User: What is the starting design, and how does it sit on its target?

The target, a plant pentatricopeptide repeat-containing protein from the BOP clade: MLRKGVAVTSVSYSTIIHGLFQAGRTNTAKKIFHEMVECGMTVSNHTYAIVLGGFCKNNCNEEAIMLLDKLFSMNVKIDVAIFNTMIRAMFKVGRREEAKELFAAISTYGLVANIYTYRVMMSNLLKEESFEEAANLFSSMEKSGCAPDSCLLNMIIRILLLKGEVAKAAIYMSKIDEKDMSFEASTASLMISLFSKKGKYQEHMKLLPVKYQFFRESATPNDQNVTQERMKKSRPRSAEQTVHFWTS

The starting minibinder, 63 residues long: NLKEKIKSLQKKLFQFLFDFFSGNGDNGFDWEEFEKLREELLESEEELEEEEEEEEDEAFYYR

Co-folded model of the target and the binder:
């Protein structure tokens, strides 16, 4: 018993439990959590999130779901951020179908997926090359009234381009344009790298929206002049404006 | 820190982008340096994403 001279706080328990899960000491973490509860300590939503995420990270999804359902039945206020953590952890350990099932279940807990929930789902679906599923999810996000932001669109475009899905990436590039958003430096530089004269996908440039076909080699000399004039007209007027525009 | 490194890399890459669109693209453009910076930015952003995922898992400590 470690009770001599010290009352162990719930914060101390949360810190210990987190460290044990991070070290893969799952059974020890469970034991300490049960001791915390049995001692009548107040368990914060913060601690529940650590335990739920720890279970998912250590392939204890069944125990995570049981605890989640118990907390719901006890009217413990559950933040959708806990779901985001659990879903991310499930993907990291390869339990993709369970992560998708948990995402689909968010509404049964009276919660609404937020932009961070969709970022977690989209990132993992695209990295797994589940492109149709990702497209369906994005459509569902928009229909639910959750608008994509610049960060999400740029991430989708970069992953699709890195996976060679130029036509699919072009769809999201059009959405950047429709929403009057900007490409991030990593996105813009990737496009230049891939579609330049030496670029891996130079011959696929015609799949891009016309305004992003910077390196068209099939154009006549007259078309090349028009393209250059359009780029000059669209660029910021000074180096300082260019840096500010792209870094903002 | 990593965010400051990313911001510095972004600034350098924006200068390359400005030079590219202000000039004739390939003329005097240092493709080797450009690709080095682009790859370093991508790696740094991936590292930051991993750190932020760990921080999100740990955010529960600080409230």

Expert: It has two helices. The first lays Phe14, Leu17, Phe18 and Phe21 against the target around Ala185, Ile192 and Thr242. The second runs from target Ser196 past Arg88 to His46. All structures and binding changes here are computed, and none is an experimental observation. Each variant is compared with the reference, the best design so far.

User: Binder Phe18 touches target Ala239 and Thr242, while Ser22 and Glu45 hydrogen-bond to target Arg235 and Ser186. Does changing phenylalanine 18 to aspartate, serine 22 to glutamate and glutamate 45 to tryptophan compromise binding?

Expert: Yes, severely, the prediction says. No reliable placement emerges. Replacing an interface ring with a charge may be costly, but the changes cannot be separated.

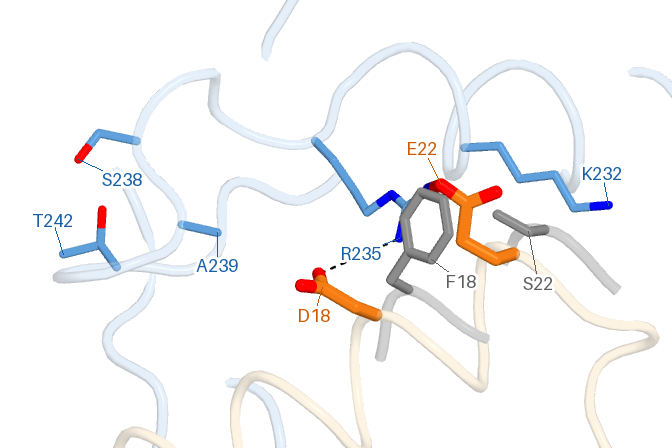
Phenylalanine 18 to aspartate and serine 22 to glutamate near target Arg235 and Thr242, with old side chains gray, new ones orange and target residues blue. In every panel, a dashed line is a polar contact in that particular model; some don't hold up in repeat predictions, and the text doesn't count them.

User: Binder Leu17 touches target Ile192, and Asp26 grazes target Lys197. Do leucine 17 to isoleucine and aspartate 26 to glutamate make a better or worse binder?

Expert: A better one, as modelled, and it becomes the reference. Ile17 meets target Ala188, Ser189 and Ile192. Glu26 reaches target Ser196 and hydrogen-bonds to Lys197's backbone. Either the different branching or the longer acid could be responsible.

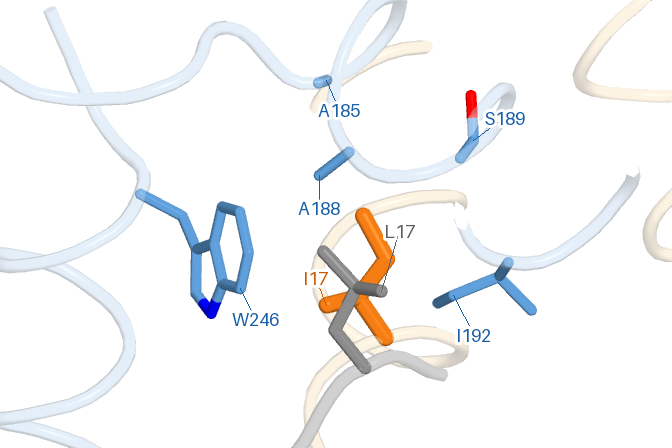
Leucine 17 to isoleucine beside target Ala188, Ser189 and Ile192.

User: Binder Phe18 now touches target Thr242, and Trp31 covers target Ile192, Ser196 and Lys198. Say whether phenylalanine 18 to tyrosine, glutamate 26 to phenylalanine and tryptophan 31 to glutamine raise binding.

Expert: They don't; predicted binding falls sharply, and the position of the binder becomes uncertain. Losing tryptophan's broad face or Glu26's hydrogen bond could explain it.

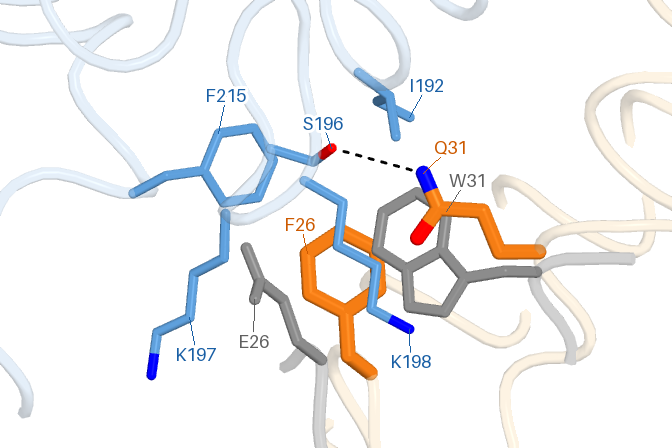
Glutamate 26 to phenylalanine and tryptophan 31 to glutamine near target Ile192, Ser196 and Lys197.

User: Binder Glu53 lies against target Arg88 and salt-bridges to Lys92. Is binding lost with glutamate 53 to aspartate plus phenylalanine 18 to tyrosine?

Expert: No, it's predicted to be preserved, so the reference stays. Tyr18 hydrogen-bonds to target Arg235 and touches Pro236, while the shorter Asp53 pairs with target Arg88 instead. These look like even trades.

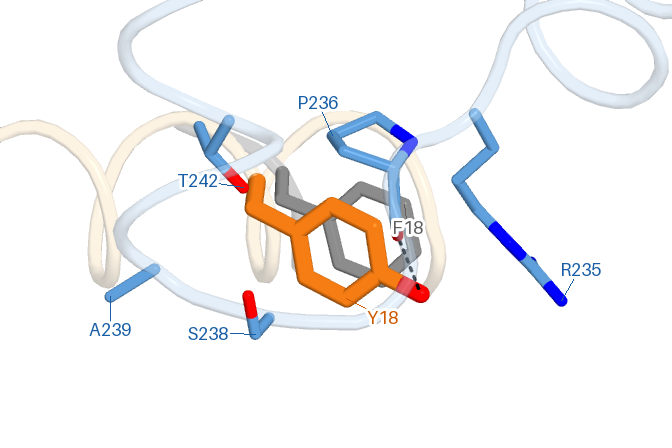
Phenylalanine 18 to tyrosine near target Arg235, Pro236 and Thr242.

User: Binder Phe14 rests on target Ala185, and Ile17 on the patch around target Ile192. With phenylalanine 14 to tyrosine and isoleucine 17 to alanine, does the variant bind less well?

Expert: Yes, less well in the model. Tyr14 adds a hydrogen bond to target Ala185's backbone, but Ala17 only brushes target Ile192 and Val243. Alanine probably leaves that space underfilled.

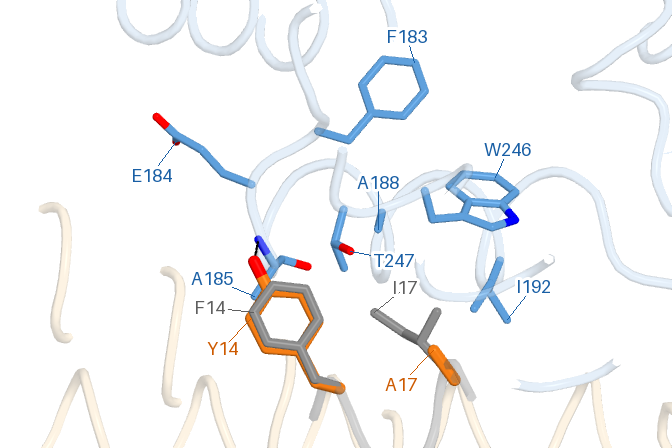
Phenylalanine 14 to tyrosine and isoleucine 17 to alanine near target Ala185 and Ile192.

User: Binder Phe60 sits on target Ala49 and Ala81. Does phenylalanine 60 to tyrosine, with phenylalanine 18 to tyrosine, compromise binding?

Expert: No, computed binding matches the reference. Tyr60 touches target Asp79 and Ala81, and Tyr18 merely grazes target Pro236. Both sites seem to tolerate a hydroxyl without profiting from it.

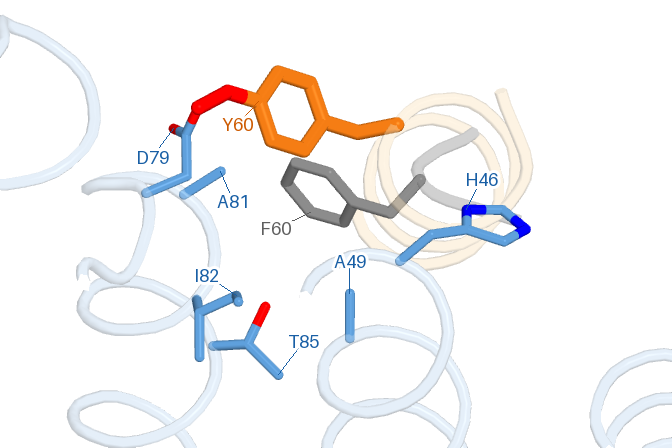
Phenylalanine 60 to tyrosine near target Ala49, Asp79 and Ala81.

User: At those same sites by target Arg88 and Ala49, do glutamate 53 to aspartate and phenylalanine 60 to tyrosine together make a better or worse binder?

Expert: Neither; the prediction stays comparable. Asp53 again pairs with target Arg88, and Tyr60 meets target Ala49 and Asp79. Keeping the charge and the ring probably keeps their roles.

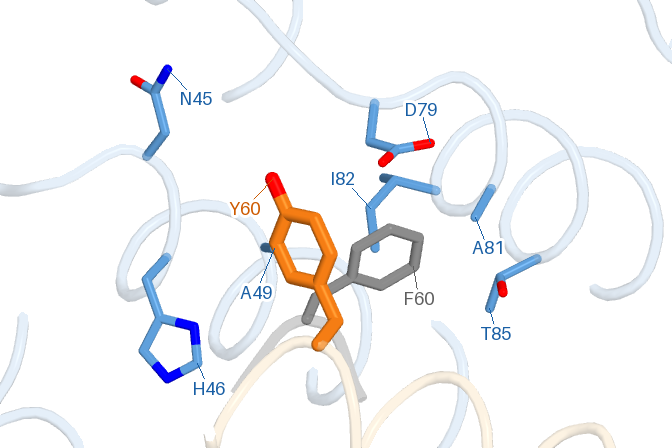
Phenylalanine 60 to tyrosine near target His46, Ala49 and Asp79.

User: Binder Phe21 nestles among target Ile192, Phe214 and Trp246, while Glu58 has no lasting partner. Say whether phenylalanine 21 to aspartate, glutamate 53 to glutamine and glutamate 58 to leucine raise binding.

Expert: They don't; they lower it in the prediction. Asp21 salt-bridges to target Arg235, Gln53 touches target Arg88 and Tyr116, and Leu58 meets target His46. The new bridge probably cannot repay emptying a hydrophobic pocket, though binder Glu26 and Glu56 also lose polar contacts.

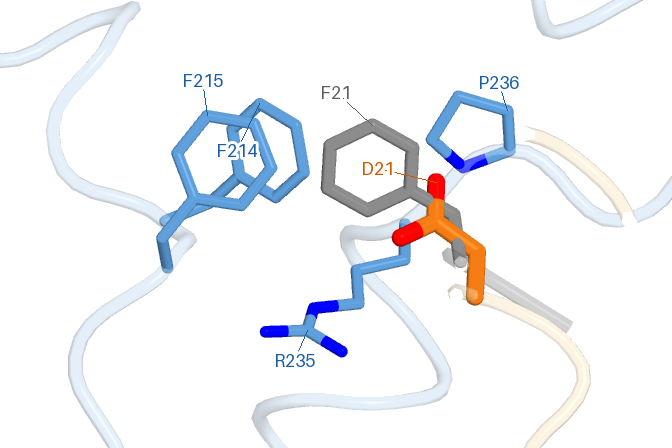
Phenylalanine 21 to aspartate near target Phe214 and Arg235, with the old binder laid onto the new pose.

User: Binder Tyr62 skims target His46, and Glu53 still bridges to target Lys92. Is binding lost with glutamate 53 to alanine and tyrosine 62 to asparagine?

Expert: No, it's expected to hold. Ala53 still touches target Arg88, and Asn62 skims the same histidine. The salt bridge appears dispensable, perhaps because water competes for such charges.

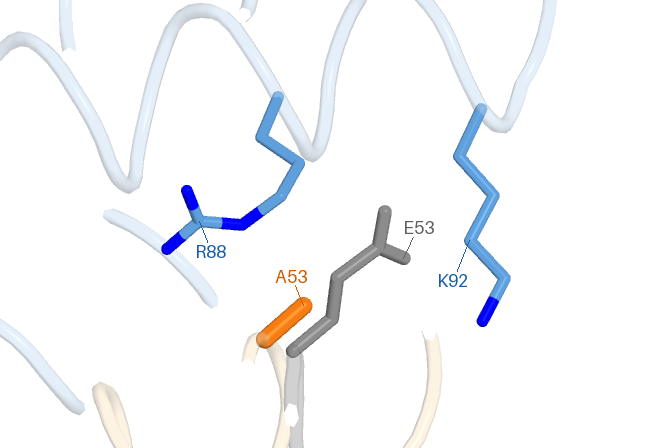
Glutamate 53 to alanine beside target Arg88 and Lys92.

User: Binder Phe34 covers target Ser189, Ile192 and Ser193, Phe18 touches target Thr242, and Arg63 has no regular contact. With phenylalanine 18 to methionine, phenylalanine 34 to arginine and arginine 63 to lysine, does the variant bind less well?

Expert: Yes, far less well by prediction, with no trustworthy arrangement. Arginine on that uncharged patch is a plausible cause, although the ring at 18 is gone too.

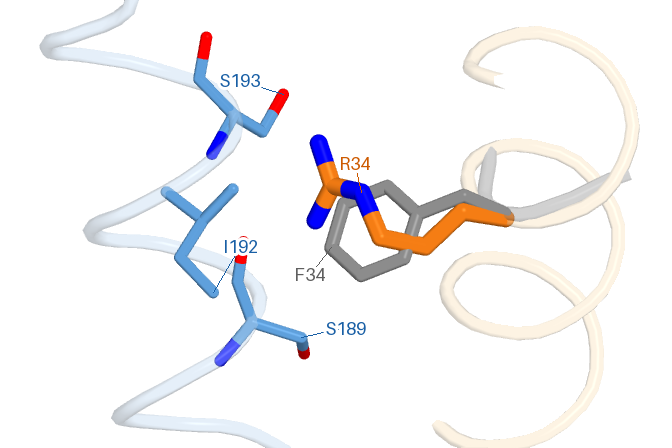
Phenylalanine 34 to arginine near target Ser189, Ile192 and Ser193, with the variant laid onto the earlier design's pose.

User: Binder Ser22 only brushes target Arg235, and Arg38 lies across target Ser189, Leu190 and Ser193. Do serine 22 to tyrosine, arginine 38 to leucine and phenylalanine 18 to tyrosine compromise binding?

Expert: No, it's a predicted improvement, and the new reference. Tyr22 hydrogen-bonds to target Met231's backbone and contacts Lys232, Arg235, Pro236 and Phe245. Leu38 keeps target Ser189 and Leu190, and Tyr18 hydrogen-bonds to target Arg235. Since Tyr18 brought no gain earlier, the likelier sources are Tyr22 filling unused space and Leu38 suiting a nonpolar neighbor.

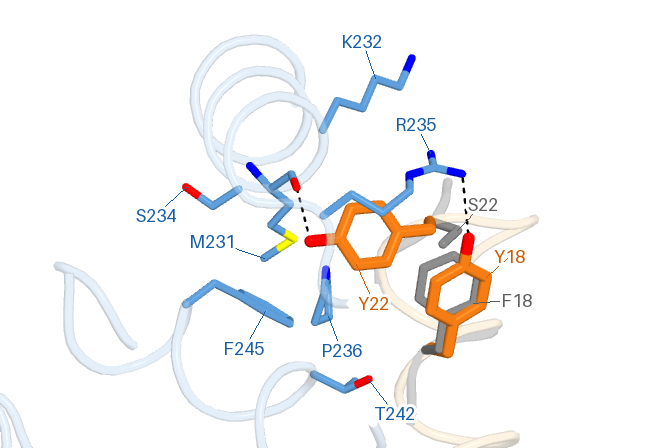
Serine 22 to tyrosine and phenylalanine 18 to tyrosine near target Met231, Arg235 and Phe245.

User: Binder Leu13 grazes target Ser189, Leu38 touches target Leu190, and Glu45 bonds to target Ser186 near the like-charged Glu184. Do leucine 13 to isoleucine, leucine 38 to glutamine and glutamate 45 to lysine make a better or worse binder?

Expert: A worse one, as computed. Ile13 meets target Ala185 and Ser189, and Gln38 hydrogen-bonds to target Ser189 and Ser193. Lys45 pairs with target Glu184 but approaches Arg158. One repulsion may simply replace another, while binder Phe34 and Glu35 lose their hold on target Ser193.

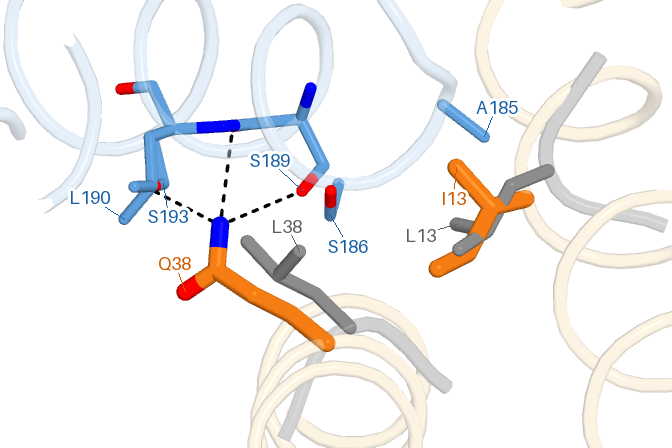
Leucine 38 to glutamine and leucine 13 to isoleucine near target Ala185, Ser189 and Ser193.

User: Binder Glu26 now only skims target Ser196, Lys197 and Phe215, and Glu46 salt-bridges to target Lys127. Say whether glutamate 26 to glutamine, glutamate 45 to lysine and glutamate 46 to phenylalanine raise binding.

Expert: They don't; modelled binding drops steeply. The binder shifts, and Gln26 drifts toward target Arg216. Lys45 again sits between target Glu184 and Arg158, while Phe46 touches target Lys127 without a bridge. Removing acids near basic target residues may be the problem.

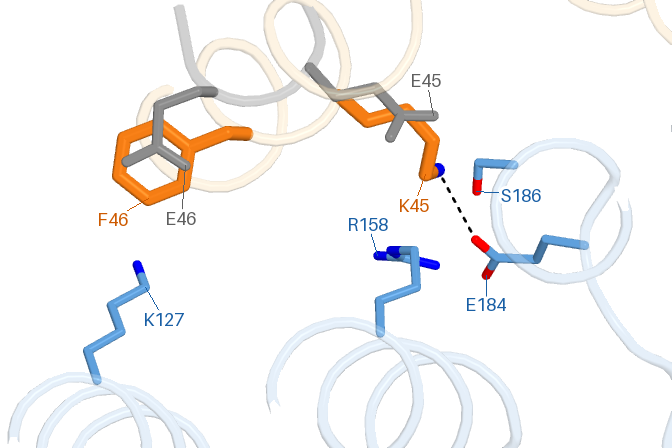
Glutamate 45 to lysine and glutamate 46 to phenylalanine near target Lys127, Arg158 and Glu184.

User: Binder Trp31 still covers target Ile192, Ser196 and Lys198, and Leu42 lightly touches target Arg158 and Ser186. Is binding lost with tryptophan 31 to glutamine and leucine 42 to serine?

Expert: Yes, predicted binding declines greatly, and no dependable complex emerges. Both variants carrying Gln31 behave this way, suggesting the tryptophan is an anchor, although it never changes alone.

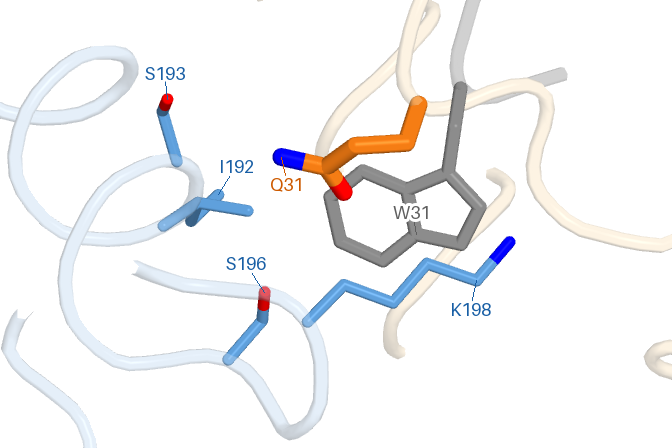
Tryptophan 31 to glutamine near target Ile192, Ser196 and Lys198, with the variant laid onto the earlier design's pose.

User: Binder Gln10 touches target Ala185, Ile17 now meets target Thr242 and Val243, and Glu46 pairs with target Lys127. With glutamine 10 to asparagine, isoleucine 17 to threonine and glutamate 46 to arginine, does the variant bind less well?

Expert: Yes, much less well in the prediction. Asn10 moves to target Gln241, Thr17 meets target Ala188, Ser189 and Ile192, and Arg46 finds no stable partner. Binder Phe21 also leaves target Trp246. A polar group in the hydrophobic patch and the lost bridge may both contribute.

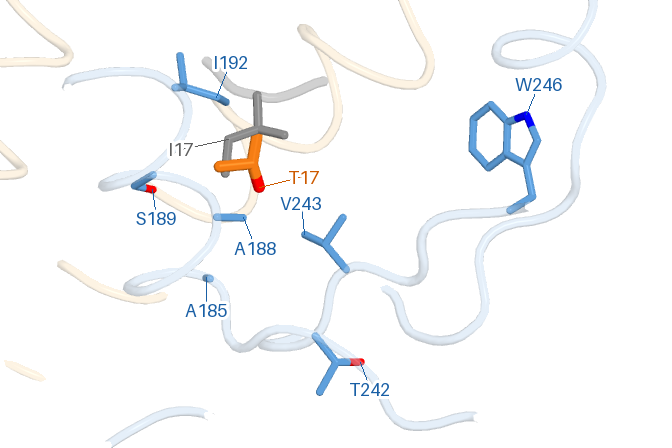
Isoleucine 17 to threonine near target Ile192, Thr242 and Val243.

User: Which design is best overall?

Expert: The one carrying Ile17, Tyr18, Tyr22, Glu26 and Leu38. It is predicted to bind far better than the start, with a confidently modelled interface.

Its sequence: NLKEKIKSLQKKLFQFIYDFFYGNGENGFDWEEFEKLLEELLESEEELEEEEEEEEDEAFYYR

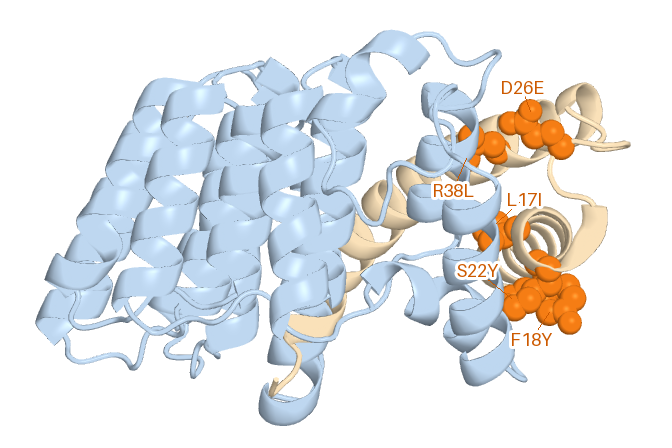
The final complex, with the target pale blue, the binder pale orange and side chains that differ from the start as orange spheres.

User: What does this target want from a binder?

Expert: The predictions favor a hydrophobic core: binder Phe14, Ile17, Phe21, Trp31 and Phe34 against the target surface spanning Ala185, Ile192, Phe214 and Val243. They also favor tyrosine at 22 reaching target Met231, leucine at 38 against target Leu190, and glutamates at 26 and 46 near target lysines. Either phenylalanine or tyrosine serves at 18 and 60, and 53 needs no charge.

They disfavor small or polar residues at 17, 21, 31 and 34, and positive charges at 45 and 46, even where a new polar contact forms. Because the changes come in groups, each single-position preference remains an inference.